Mutating a minibinder against HisH

The target was imidazole glycerol phosphate synthase subunit HisH.

Target sequence: MKLIGIIDYQMSNLYSVCKAIEQVNAVPKIISNPEELKTISKIILPGVGSFDSAIHSLQKKNFIEPLKTYIKNGMPFLGICLGFQLLMQNSEEGKLEGLGIIQGKVKKFDKHLVRNIPHIGWNSIQITNEKSPLWVDFNTNLWFYFIHSYYVCLDNKNIESAFVKYGNLNFTVAISLDNIMAVQFHPEKSSQSGLTILKNFTKMS

Starting binder sequence: VDEFTAEELREMLEEAYMEFEEAVDEFAELFNKNGIKNPEEIQKYSRKFDEKDEAVEEAYRAYRRAKQ

Structure prediction before any mutation:
Amino acid sequence: MKLIGIIDYQMSNLYSVCKAIEQVNAVPKIISNPEELKTISKIILPGVGSFDSAIHSLQKKNFIEPLKTYIKNGMPFLGICLGFQLLMQNSEEGKLEGLGIIQGKVKKFDKHLVRNIPHIGWNSIQITNEKSPLWVDFNTNLWFYFIHSYYVCLDNKNIESAFVKYGNLNFTVAISLDNIMAVQFHPEKSSQSGLTILKNFTKMS
Amino acid sequence: VDEFTAEELREMLEEAYMEFEEAVDEFAELFNKNGIKNPEEIQKYSRKFDEKDEAVEEAYRAYRRAKQ
Repeated sequence: MKLIGIIDYQMSNLYSVCKAIEQVNAVPKIISNPEELKTISKIILPGVGSFDSAIHSLQKKNFIEPLKTYIKNGMPFLGICLGFQLLMQNSEEGKLEGLGIIQGKVKKFDKHLVRNIPHIGWNSIQITNEKSPLWVDFNTNLWFYFIHSYYVCLDNKNIESAFVKYGNLNFTVAISLDNIMAVQFHPEKSSQSGLTILKNFTKMS
Repeated sequence: VDEFTAEELREMLEEAYMEFEEAVDEFAELFNKNGIKNPEEIQKYSRKFDEKDEAVEEAYRAYRRAKQ
């Protein structure tokens, strides 16, 4: 039975992620310090809250370099919501550098392009990379739950695997690059469509 | 007030999660089956959903503190 590591840096809602992993027949393990990564073949970096607070918490718990090393070694990784944004170089939300694993930055929604900030509620995605492991066995209903005021702007859109339309703005909501997956929406809160993504992640090798 | 035991907090957490899952299923069915497209309606249901999600988070943190 495979363990799925769920990184706990005191900035995340872990329970729903753990329950969703159980529902797809995997075993969640909360990872509270970097040494525990040695026994884990797949990890999820969830996240809620501000960009700088998350980076500070990761630094304080000594996760920064171990996470970068883990990902560089090719182990499957899934970033969820803030965990997607933390992969970027920086964010307009804060002043601290992100993990810098993915070239890009996080920007705040411009109220002249979108009607409401935050982008909250269910919205449909459009898949741009059918080859991504995330989309295996996907039906045509691509509605997911979103709640965020900032969005990822990639330097290289070749790694984008899905986007959404929100007002007059199209923005990236999923990436797939080798072992690195990340989504802006919350699969753990998106019913069967979200569980399918988590199931597909647990099957990655 | 700190009147709840760890076991009582675990039960409250499980109840909160059950309510959250019901909301997840209700909203998924509304969007999948009925195709809700009105932005104000989407936002209204989303706020109700967010309240259930926040209740799970609060219950979980209380439970974890009681276990530490």

All structures and outcomes here were computed, so better and worse refer to predictions and not to measured affinities.

The first design carried F49L, in the binder's second helix, and its predicted interface was far more stable than the starting one. Leucine lay against the target's Y145 and K189, just as phenylalanine had. Elsewhere, binder F27 and S46 reached Y145, and binder Y17 traded contact with target S16 for a hydrogen bond to Q23. A smaller but still hydrophobic side chain may have let its neighbours settle around Y145. This design became the baseline.

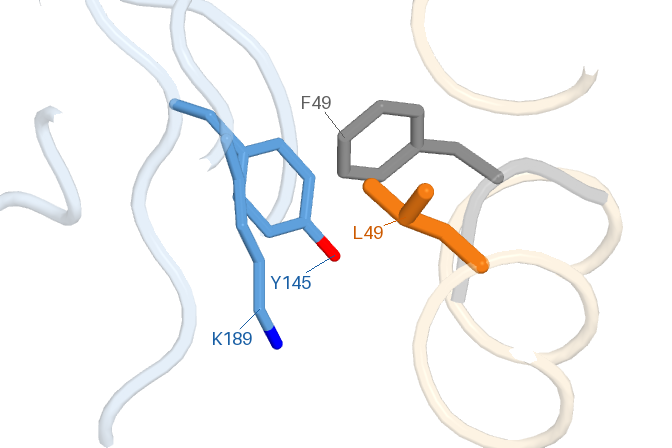
F49L beside target Y145 and K189, with the old side chain in gray, the new one in orange and target residues in blue. Each close-up shows one of several predicted models, with close polar atoms joined by dashes; the text goes by what most predictions agree on, which may be fewer bonds.

With F27Y added in the first helix, the binder was predicted to bind more strongly. Tyrosine kept the ring contacts with the target's W122 and Y145, and binder D50 now also rested on Y145. The new hydroxyl showed no hydrogen bond to the target, so the contacts offered little explanation. F27Y joined the baseline.

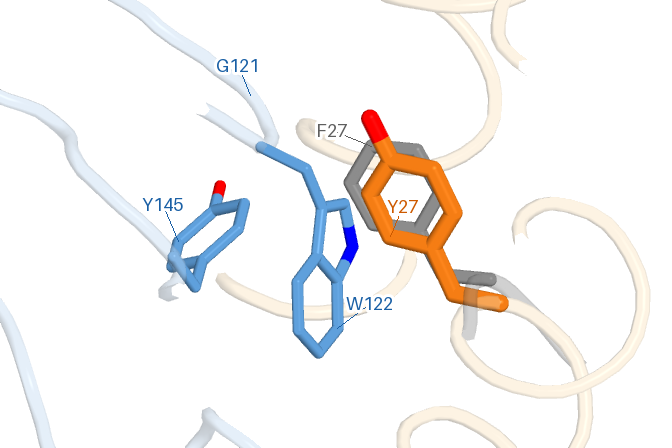
F27Y near target G121, W122 and Y145.

Next came I42R, D50W and Y60M, all in the second helix, and the modelled interaction suffered greatly. Arginine gave up isoleucine's contact with target I120 and only grazed W122. Tryptophan reached target I147 but lost aspartate's hydrogen bond to Y145 and salt bridge with K189. Methionine kept only Y15 of the target L14, Y15 and I30 patch that tyrosine had covered. Any of these losses could have mattered, and the baseline stood.

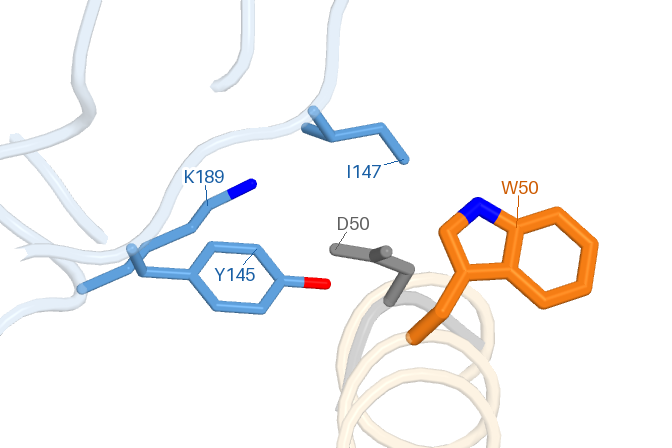
D50W among target Y145, I147 and K189.

After Y17M, I42Y and Y60W, the predicted interface was far less stable. The binder could not be placed reliably, so the new contacts were unknown. In the baseline, Y17 of the first helix had touched target Y15 and K19 and hydrogen-bonded to Q23, a bond methionine could hardly replace. The other two mutations put larger rings where the binder had met target I120 and the patch around Y15. All three were dropped, with no single cause identified.

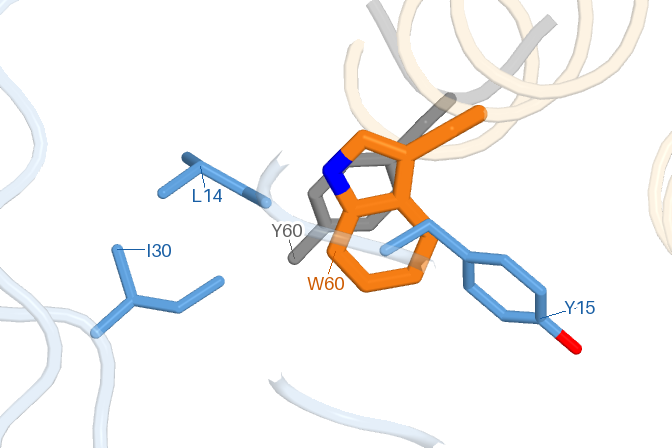
Y60W with target L14, Y15 and I30.

The A28G variant was expected to bind less strongly. Alanine's methyl group, on the first helix, had rested on target W122, which glycine scarcely reached. Binder Y27, I42 and L49 also lost contacts, with target Y145, I120 and K189 respectively. Glycine removes nonpolar surface and tends to loosen helices, and either effect might have contributed. Alanine stayed.

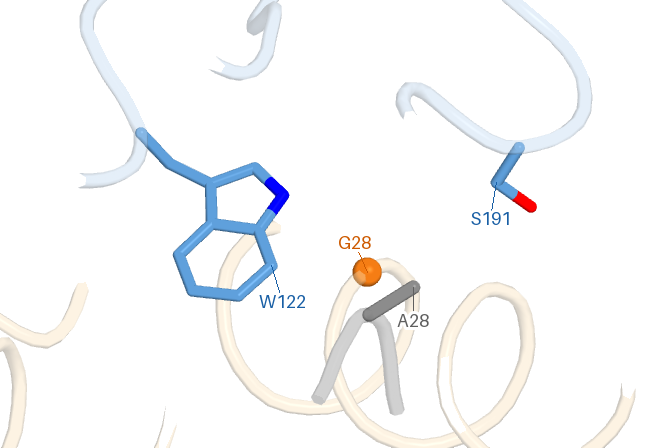
A28G near target W122 and S191.

Under I42D, Q43R and D53L, all in the second helix, the computed interaction deteriorated sharply. Aspartate 42 only brushed target I120 and G121, losing isoleucine's firmer contact, while arginine 43 remained as marginal as glutamine had been. Binder D53 had hydrogen-bonded to target N13 and S16 and formed a salt bridge with K189, whereas leucine merely leaned on N13. The combination was discarded.

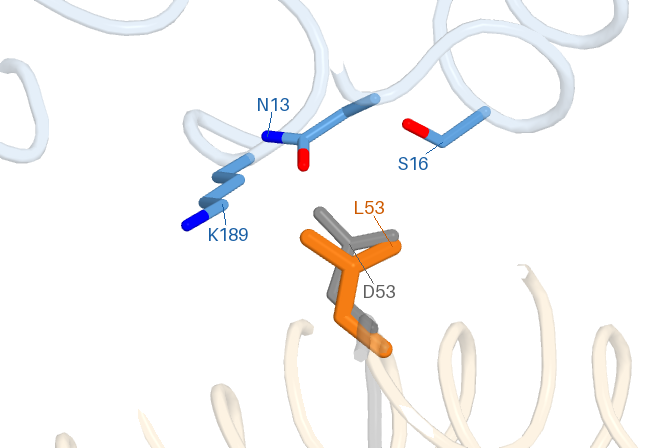
D53L facing target N13, S16 and K189.

With D53L alone, the predicted interface was again far less stable than the baseline's. No dependable binding arrangement emerged. This design isolated the mutation and showed that it was enough to cause a large loss. Although binder D53 sat near the like-charged target E188, its hydrogen bonds and salt bridge apparently outweighed that repulsion, and leucine could supply neither. Aspartate was retained.

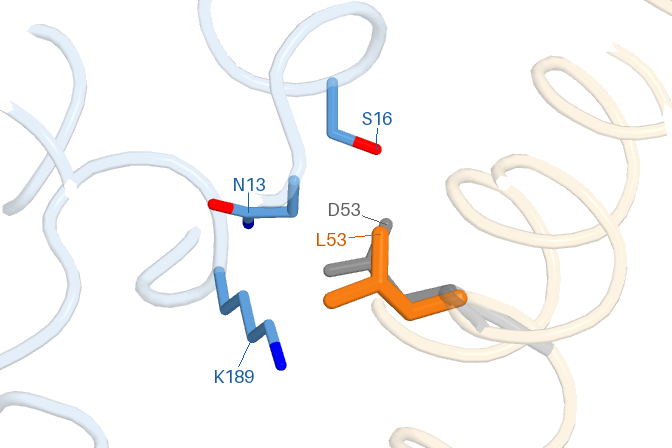
The D53L variant laid onto the earlier design's pose, with target N13, S16 and K189.

The D25K variant was predicted to bind about as strongly as the baseline. Neither side chain at this first-helix position made a lasting contact with the target, which probably explained why even a charge reversal mattered so little. The mutation was not kept.

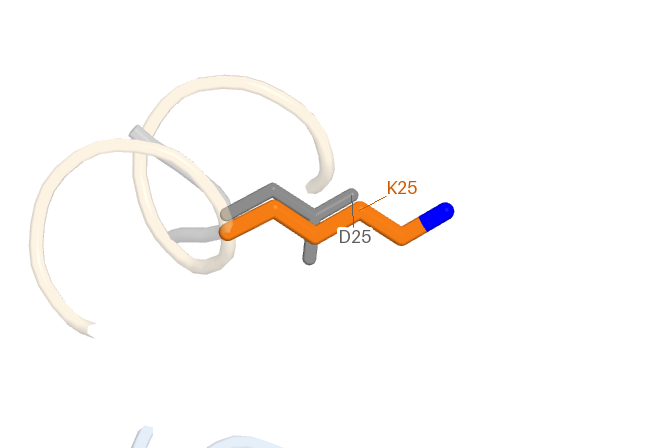
D25K, with no target residue close enough to be drawn.

When L13Y, L49V and D50N were combined, the modelled interaction suffered heavily. The complex was too uncertain for new contacts to be read. Tyrosine added bulk where binder L13, on the first helix, had met target Y15. Valine shortened the side chain that had lain on target Y145 and K189, and asparagine removed the charge that had paired with K189. Each was a plausible cost, and none was carried forward.

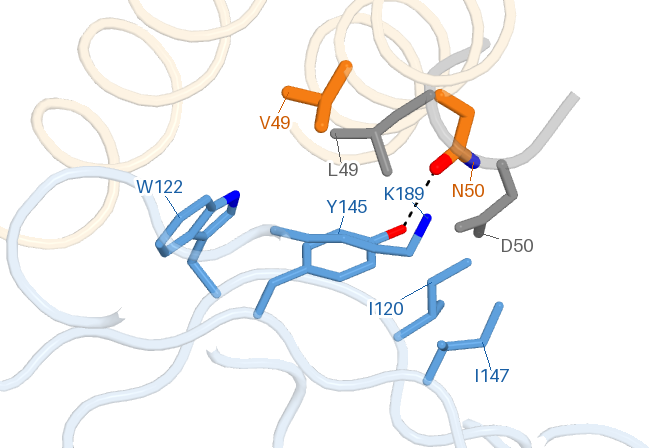
D50N and L49V amid target I120, W122, Y145, I147 and K189.

Following F31R, Q43V and R61K, the computed interface was much less stable. Again there was no trustworthy placement. Binder F31, in the first helix, had lain against target W122 and W143, while Q43 and R61 had hardly touched the target. Exchanging that ring for a charged side chain was the likeliest cause, though it was not tested alone. The baseline was unchanged.

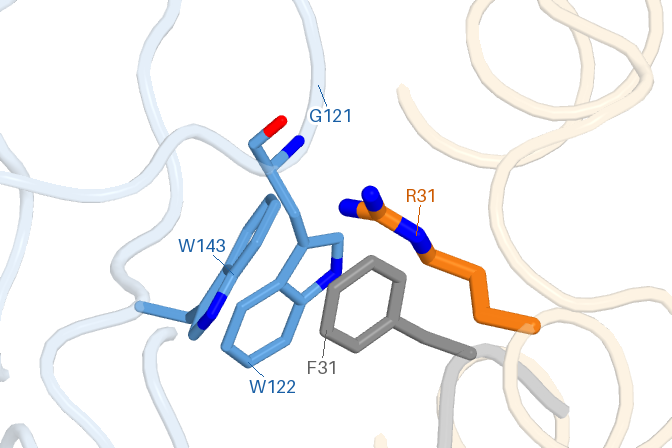
The F31R variant laid onto the earlier design's pose, with target G121, W122 and W143.

The variant with I42N, S46A and Y60F was predicted to bind more strongly. Asparagine 42 left target I120, settled against G121 and hydrogen-bonded to the backbone of W122. Alanine 46 kept serine's contacts with target I120 and Y145, added W122, and hydrogen-bonded to Y145 through its own backbone. Phenylalanine 60 covered the same patch as tyrosine, suggesting that the hydroxyl was dispensable.

Elsewhere, binder D25, N32 and I36 gained contacts with target S191, N141 and W143 respectively, while Y27 lost Y145, A28 lost W122 and F31 lost W143. A closer fit against the target's strands may have helped, but no one mutation could be credited. All three entered the baseline.

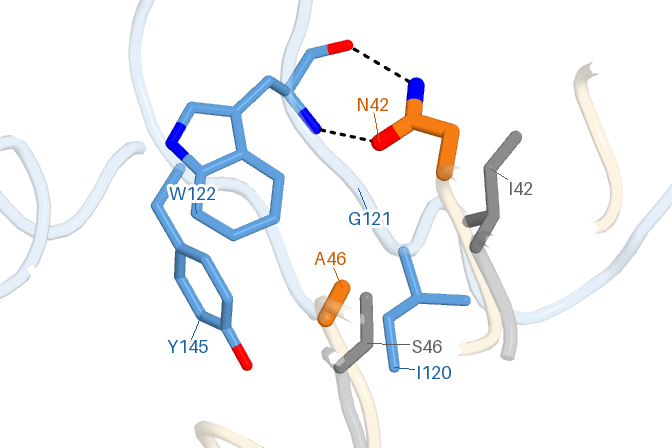
S46A and I42N alongside target I120, G121, W122 and Y145.

With F31A, the predicted interaction suffered. Phenylalanine had rested on target W122, and alanine was almost out of reach of it. Binder Y27 and A28 recovered their earlier contacts, but D25, N32 and N42 lost those with target S191, N141 and G121. A large nonpolar side chain seemed to suit this position, in keeping with the earlier design containing F31R. Phenylalanine stayed.

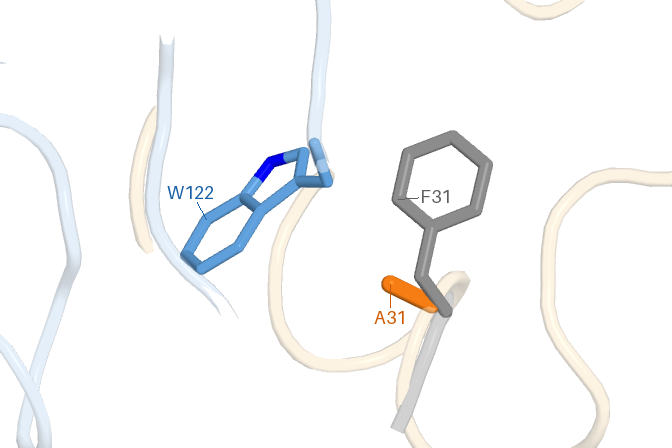
F31A next to target W122.

The modelled interface after Q43Y was less stable. Glutamine had by now come to rest on target I120. Tyrosine kept that contact and added hydrogen bonds to target N116 and the backbone of P118. However, binder N32, A46 and R47 lost contact with target N141, W122 and I120 respectively. The ring may have gained its bonds by shifting the binder off a better fit, and it was not adopted.

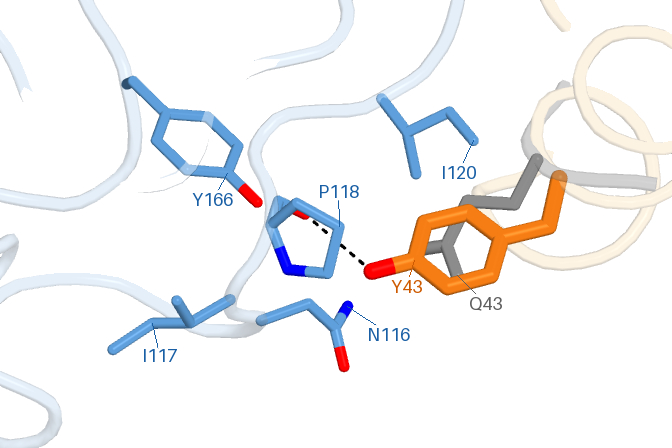
Q43Y near target N116, P118 and I120.

The P39E variant was expected to bind less strongly. Proline, early in the second helix, had no consistent target contact, whereas glutamate hydrogen-bonded to target N116. Binder A28 and I36 gained contact with target W122, but A46 and L49 lost it, and N32 left N141. Proline may have helped to position the helix without touching the target, and it was kept.

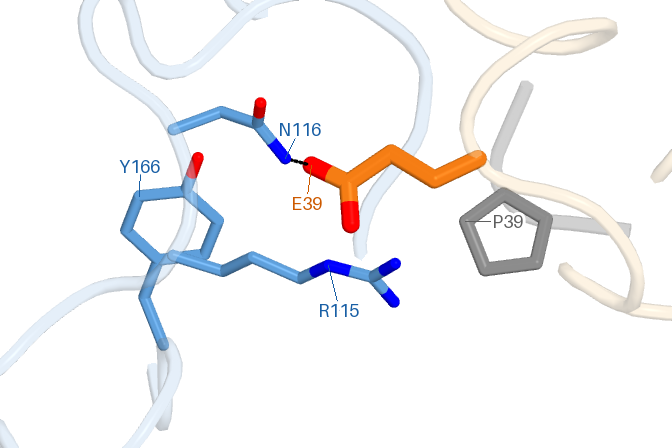
P39E beside target R115, N116 and Y166.

With E21L, A46P and E57K together, the modelled interaction suffered severely. The binder found no reliable position. Leucine could not reproduce the hydrogen bond from first-helix E21 to target Q23, and proline risked bending the second helix where it met the target's strands. Lysine reversed the charge of binder E57, which had hydrogen-bonded to the backbone of target L14 and Y15. Their effects could not be separated, and all were set aside.

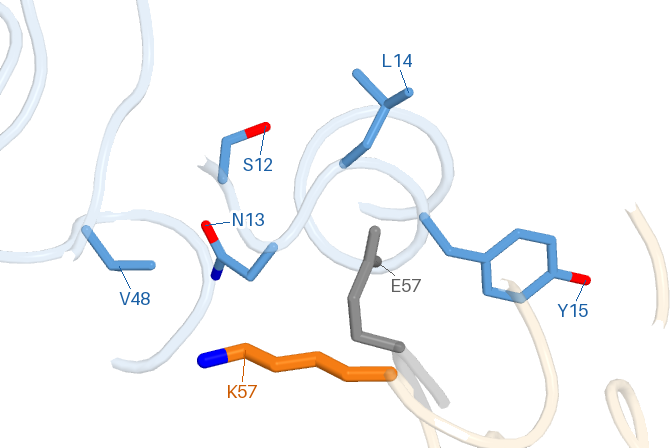
The E57K variant laid onto the earlier design's pose, with target N13, L14 and Y15.

After A46Y, the computed interface was less stable. Tyrosine touched target I120 and I147 but gave up alanine's contacts with W122 and Y145, including the hydrogen bond. Binder N32 and I36 also lost target N141 and W143. The ring was probably too large to let the helix sit as closely, so alanine remained.

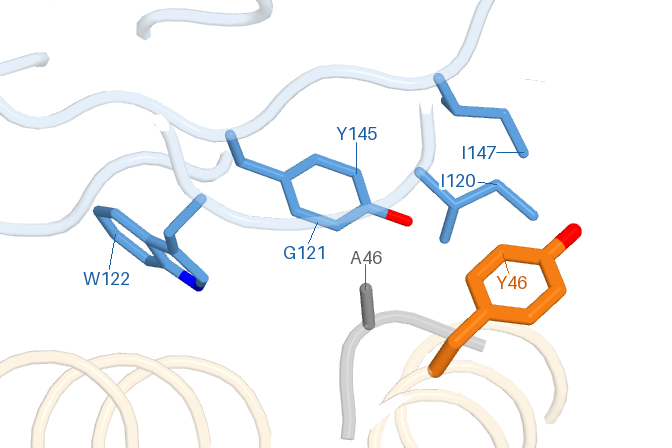
A46Y among target I120, W122, Y145 and I147.

The best design overall carried F27Y, I42N, S46A, F49L and Y60F. Its interface was confidently modelled, and it was predicted to bind far better than the starting design.

Final binder sequence: VDEFTAEELREMLEEAYMEFEEAVDEYAELFNKNGIKNPEENQKYARKLDEKDEAVEEAFRAYRRAKQ

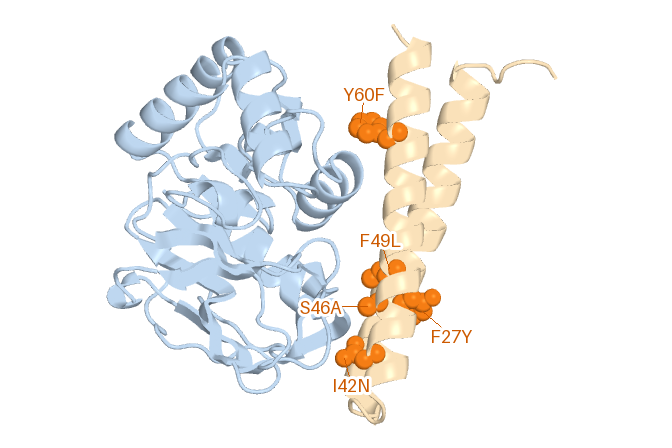
The whole final complex, with the target in pale blue, the binder in pale orange and side chains that differ from the start as orange spheres.

The predictions favored a close, largely nonpolar fit against the target's I120, W122 and Y145. On the binder, that meant tyrosine at 27, a large hydrophobic ring at 31, leucine over phenylalanine at 49, and alanine over glycine at 28 and over tyrosine at 46. Asparagine at 42, bonding to the target backbone, and phenylalanine at 60, covering target L14, Y15 and I30, were favored as part of a combination.

The polar surface around target N13, S16 and K189 called for aspartate at binder position 53. The best model also used binder D50 against target K189, E57 against the L14 and Y15 backbone, R64 against D8, and Y17 and E21 against Q23, although none of these was mutated alone. The predictions argued against making position 53 hydrophobic, shrinking 31, crowding 46, or adding hydrogen bonds to target N116 from 39 or 43 at the expense of the fit around W122.